User: The target is the bacterial UPF0102 protein NCTC12388_03338: MTQEKGRVAEEKALAYLTKQRLKLVMKNYHCRFGEIDLIMNDSNYLVFIEVRSRASNQFGGGISSVTYTKRQKILKTAGCFLLEHQKYNQFALRFDVVSIDGKSASISWIKDAFGTDY

The starting nanobody is: QLQLVESGGGLVQPGGSLRLSCEASGFILSKNLAGWYRQAPGKQRELVAFINSGGNTDYADSVKGRFTISRDNAKNTVYLQMNSLRPEDTAIYYCAAIVRRPGGHSLYWGKGTPVTVSS

Every structure and binding outcome here is predicted, and nothing is measured.

The first candidate is Y59M in CDR2, numbering sequentially along each chain. The binder's Y59 has no consistent target contact. Is this change bad news for binding?

Expert: No, it is predicted to be good news, and it becomes the current lead. M59 only grazes the target's R32, while the binder's D58 and L107 gain packing against target residues K76 and N89, respectively. Any benefit may be indirect, since the contact at 59 explains little.

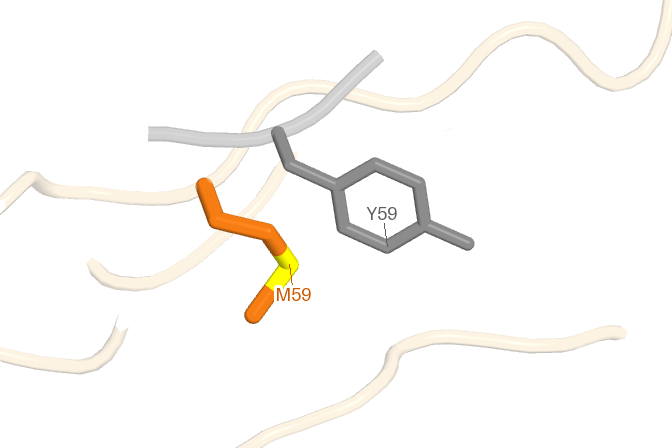
Y59M, with the old side chain gray and the new one orange; target residues, blue in close-ups, are too distant to draw here. Each close-up shows one of several predicted models, with close polar atoms joined by dashes; the discussion ignores those that don't recur across predictions.

User: CDR2's F50 rests against the target's F33 and K76. Does F50V gain or lose affinity relative to the current lead?

Expert: It loses a great deal of predicted affinity, and has no reliable binding pose. Valine is probably too small to replace an aromatic ring lying against a phenylalanine and a lysine's hydrocarbon stem.

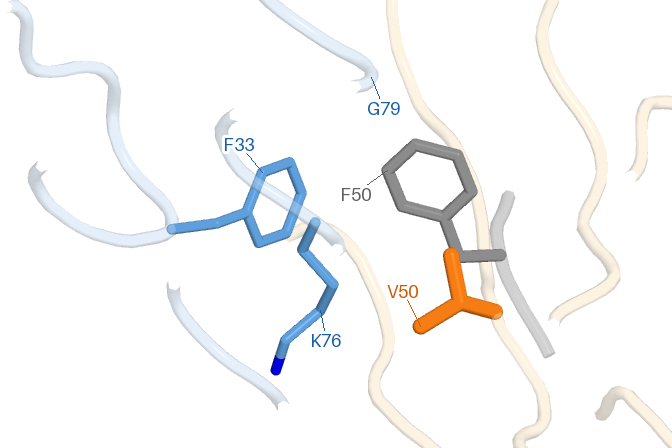
F50V with target residues F33, K76 and G79.

User: Consider R100E in CDR3, where R100 forms a salt bridge with the target's D112. Does it raise, lower or preserve binding?

Expert: It lowers predicted binding sharply, leaving the binder's placement uncertain. Glutamate would set a negative charge beside D112, likely turning attraction into repulsion.

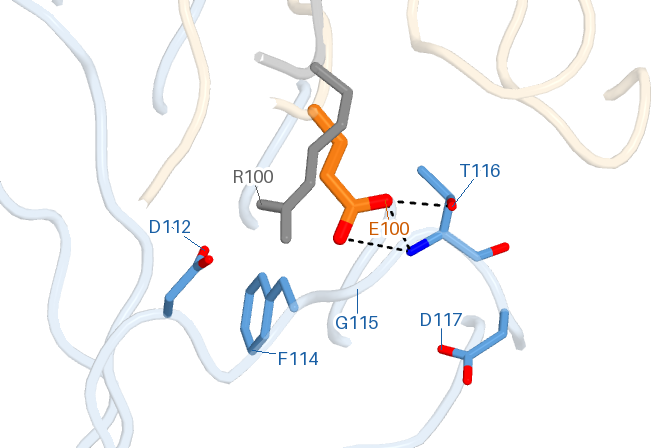
R100E with target residues including D112, T116 and D117.

User: CDR2's S53 hydrogen-bonds to the target's backbone at T116. Does S53Q weaken or strengthen the grip?

Expert: It greatly weakens the modelled grip, and no trustworthy complex emerges. Serine bonds at short range, so the longer glutamine may not fit this close to the target's backbone.

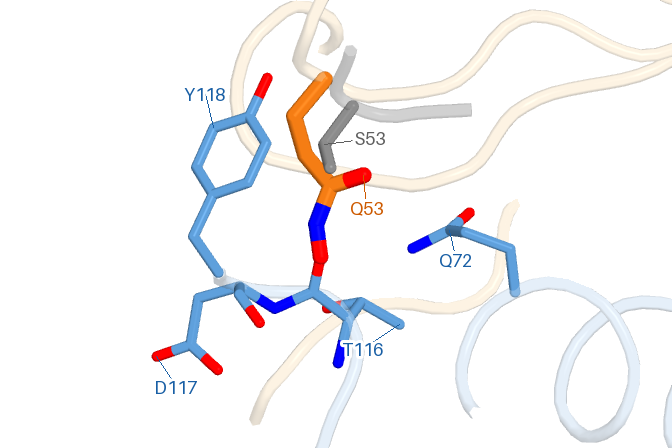
S53Q with target residues Q72, T116, D117 and Y118.

User: CDR3's H105 pairs backbone to backbone with the target's L93, hydrogen-bonds to its T116 backbone, and nestles against its L93, F95, G115 and T116. Is H105N a gain or a loss?

Expert: A large predicted loss, with no dependable pose. Asparagine can still hydrogen-bond, but presumably cannot fill the space as the histidine ring does.

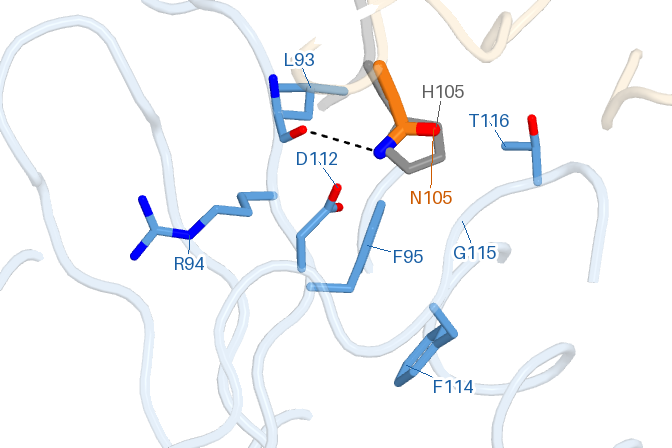
H105N with target residues including L93, F95, G115 and T116.

User: CDR2's D58 lies against the target's F33 and K76, forming a salt bridge with the lysine. Is D58G favourable or unfavourable?

Expert: Strongly unfavourable in the prediction, which cannot place the binder with confidence. Glycine removes both charge and packing, and may also loosen the backbone.

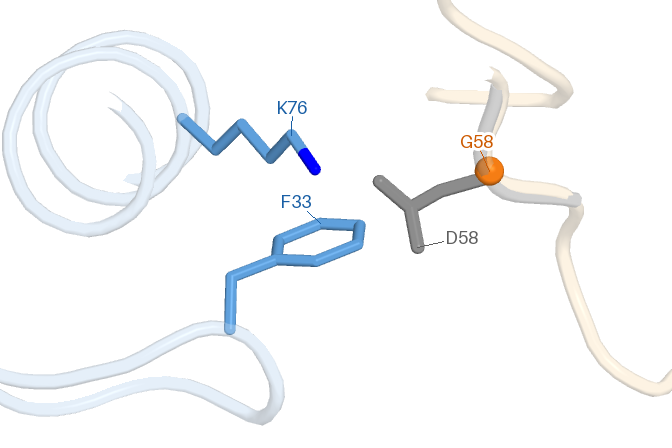
D58G laid onto the earlier design's pose, with target residues F33 and K76.

User: CDR1's L33 touches the target's L75 and T116. Is L33R bad news for binding?

Expert: Yes, it is predicted to be very bad news, and the docking becomes uncertain. A long, charged arginine probably suits the greasy surface around L75 poorly.

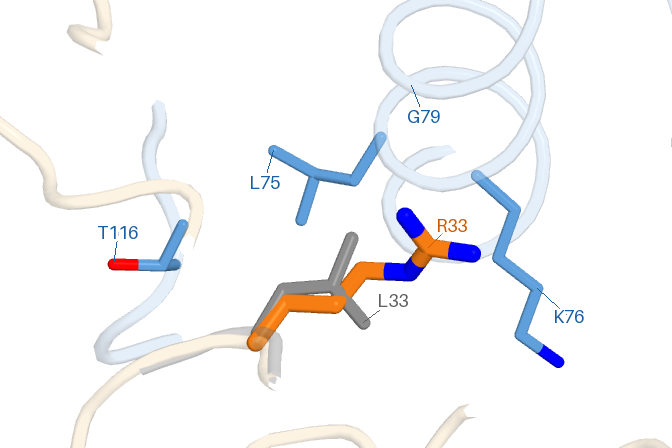
L33R laid onto the earlier design's pose, with target residues L75, K76, G79 and T116.

User: CDR2's N56 just brushes the target's Y68. Does N56S gain or lose affinity?

Expert: It gains predicted affinity, so the current lead now carries Y59M and N56S. S56 makes only glancing contact with the target's K76. A smaller polar residue may fit more easily here, though such faint contacts do not establish why.

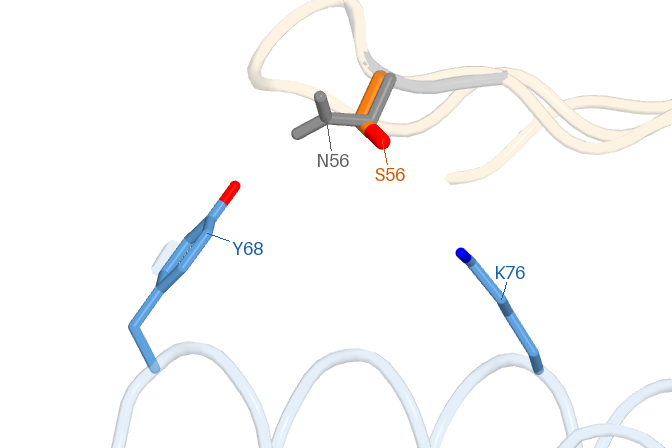
N56S with target residues Y68 and K76.

User: Consider F50V on this new lead, where the binder's F50 still meets the target's F33 and K76. Does it raise, lower or preserve binding?

Expert: It again lowers computed binding steeply, without a credible pose. The ring seems just as necessary with serine at 56.

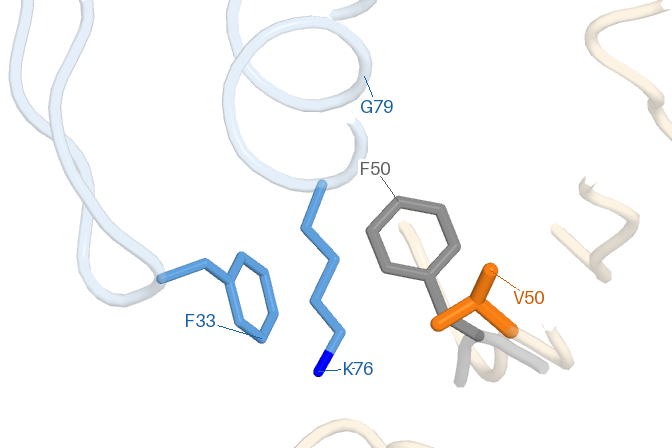
F50V with target residues F33, K76 and G79.

User: CDR1's K31 hydrogen-bonds through its backbone to the target's T116. Does K31M weaken or strengthen the grip?

Expert: It weakens the predicted grip considerably. M31 skims the target's T116 and D117, and the hydrogen bond is gone. The loop may shift, and losing a positive charge near acidic D117 could add to the cost.

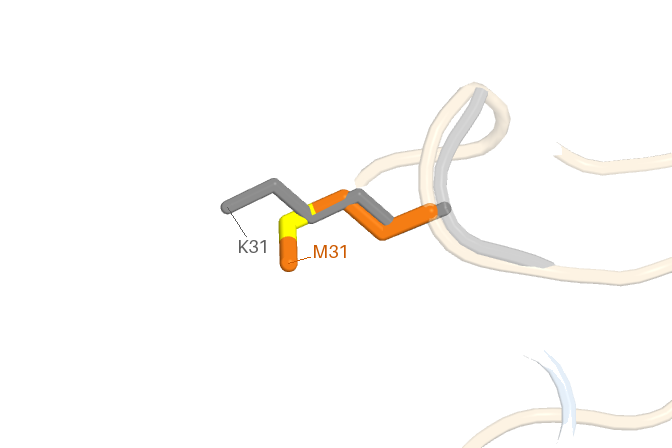
K31M, with no target residue close enough to draw.

User: F50I puts isoleucine in place of the binder's ring against target residues F33 and K76. Is that a gain or a loss?

Expert: A heavy predicted loss, with no convincing placement. Isoleucine is larger than valine and still hydrophobic, so the site appears to need phenylalanine's reach or flat face.

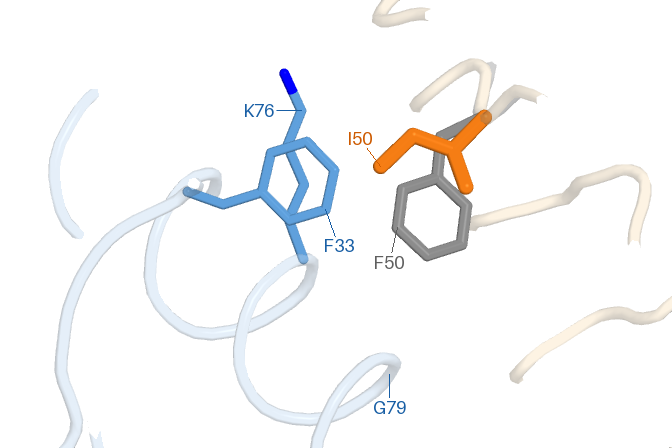
F50I with target residues F33, K76 and G79.

User: R100K swaps the binder's arginine, salt-bridged to the target's D112, for lysine. Is it favourable or unfavourable?

Expert: Unfavourable as modelled, though less so than R100E. K100 keeps the salt bridge, and the binder's R45 gains packing against the target's Q86. Positive charge seems to do part of the job, with arginine's broad guanidinium group perhaps pairing better with aspartate.

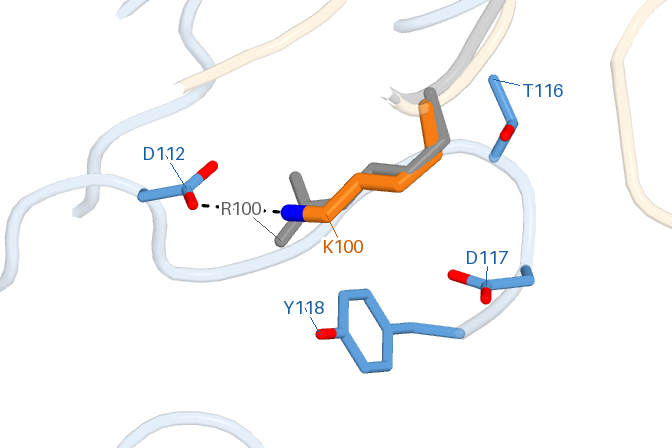
R100K with target residues D112, T116, D117 and Y118.

User: R100S replaces that same partner of the target's D112 with serine. Is it bad news?

Expert: Yes, predicted binding falls a long way and the pose is unreliable. Short, neutral serine cannot form the salt bridge, which suggests that merely avoiding repulsion is not enough.

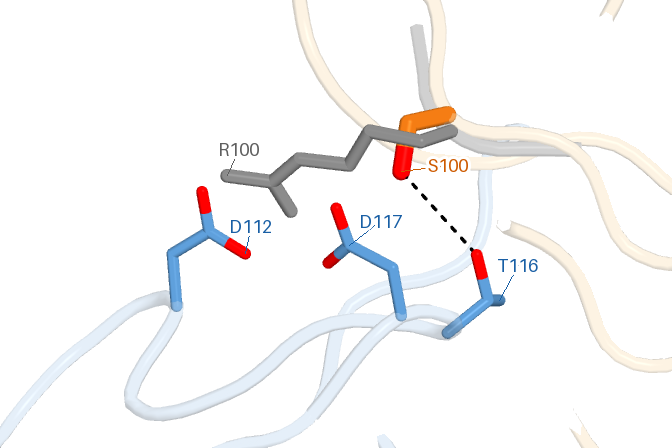
R100S with target residues D112, T116 and D117.

User: In the current lead, D58 contacts the target's F33 and pairs with its K76 by charge. Does D58W gain or lose affinity?

Expert: It loses much of its expected affinity, with no well-defined complex. Tryptophan gives up the salt bridge, and its bulk may crowd F33.

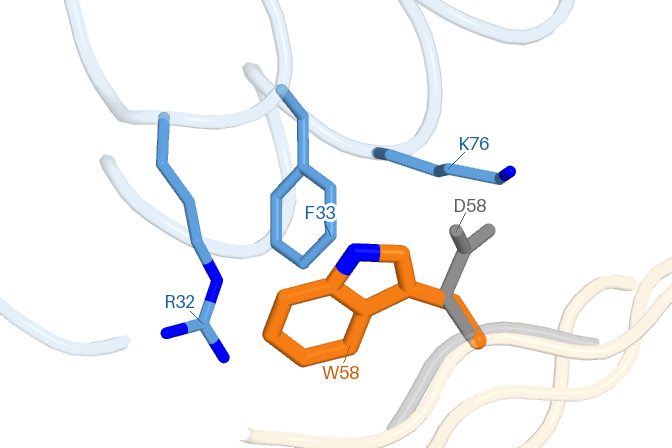
D58W laid onto the earlier design's pose, with target residues R32, F33 and K76.

User: Consider I98V in CDR3, where I98 leans on the target's T116. Does it raise, lower or preserve binding?

Expert: It lowers modelled binding drastically, and the binder has no secure placement. Valine is only one carbon smaller, so the packing here may need to be very snug.

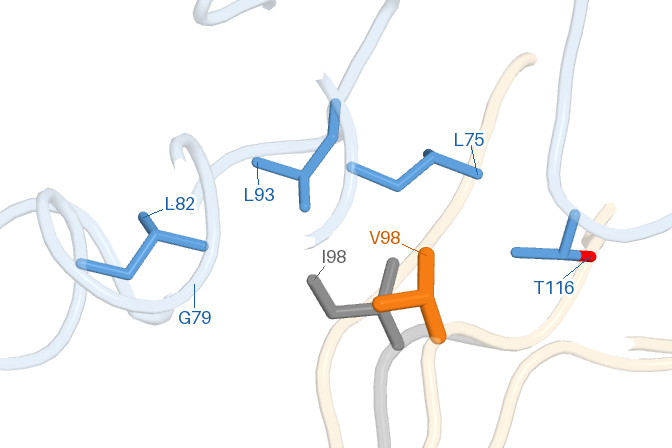
I98V with target residues L75, G79, L82, L93 and T116.

User: D58E lengthens the binder's acid that touches the target's F33 and salt-bridges its K76. Does it weaken or strengthen the grip?

Expert: It severely weakens the predicted grip, leaving the pose in doubt. The charge is retained, so alongside the glycine and tryptophan candidates this suggests that aspartate's exact reach matters.

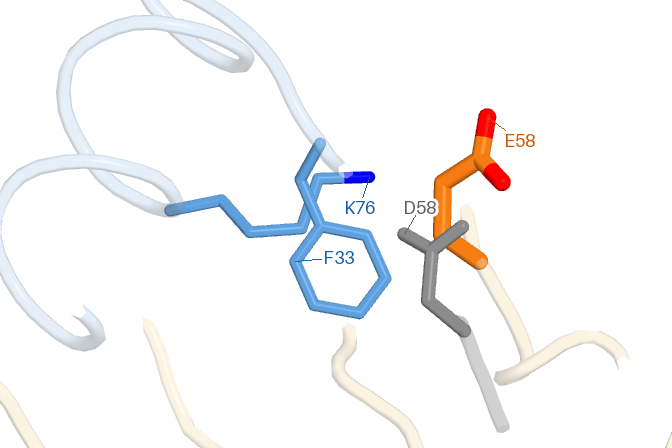
D58E with target residues F33 and K76.

User: CDR3's L107 sits against the target's L82 and N89. Is L107A a gain or a loss?

Expert: A large predicted gain, and it joins Y59M and N56S in the current lead. A107 only lightly touches the target's L82, N89 and L93. In the binder's framework, R45 trades packing against the target's L83 for packing and a hydrogen bond with its Q86, while L47 picks up L83. Trimming the leucine may let the framework settle better against this helix.

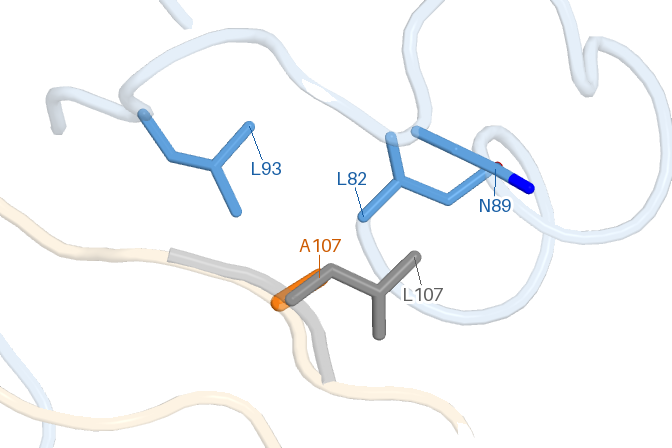
L107A with target residues L82, N89 and L93.

User: The binder's M59 now hydrogen-bonds through its backbone to the target's R32. Is the reversal M59Y favourable or unfavourable?

Expert: Neither; it looks neutral in the prediction, and the current lead keeps M59. Y59 makes the same backbone bond, which plausibly explains the tolerance. Methionine's earlier advantage is not evident in this background.

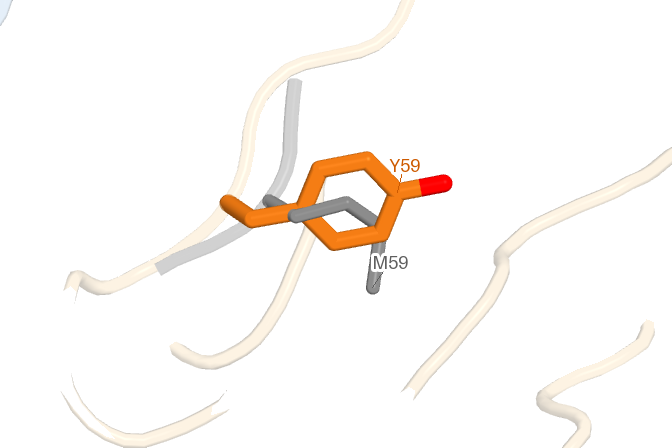
M59Y, with no target residue close enough to draw.

User: Which candidate is best overall?

Expert: The one carrying N56S, Y59M and L107A, which is predicted to bind far better than the start and has a confidently modelled interface.

Its sequence is: QLQLVESGGGLVQPGGSLRLSCEASGFILSKNLAGWYRQAPGKQRELVAFINSGGSTDMADSVKGRFTISRDNAKNTVYLQMNSLRPEDTAIYYCAAIVRRPGGHSAYWGKGTPVTVSS

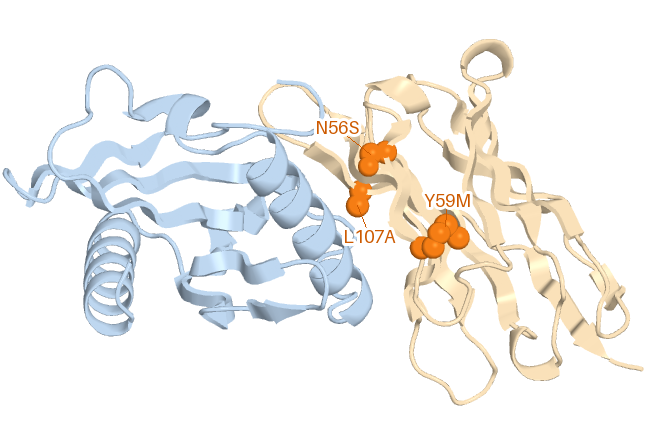
The whole final complex, with the target pale blue, the binder pale orange and side chains that differ from the start as orange spheres.

User: What does this target want from a binder?

Expert: The predictions favour two precise salt bridges: binder D58 to target K76, and binder R100 to target D112. They also favour close packing, with the binder's aromatic F50 against the target's F33 and K76, its hydrophobic L33 against L75, its I98 against T116, and its H105 ring among L93, F95, G115 and T116. Near the target's T116, small, polar S53 and the lysine at 31 are worth keeping.

Smaller side chains are preferred at binder positions 56 and 107, while 59 accepts methionine or tyrosine in the final setting. Framework residues Y37, L47 and W109 cover the target's L83, and R45 bonds to its Q86, although no candidate tests these positions.

The predictions argue against putting arginine at 33, lengthening 53, shrinking 98, removing the rings at 50 or 105, or altering either salt bridge, even with a change that keeps the charge.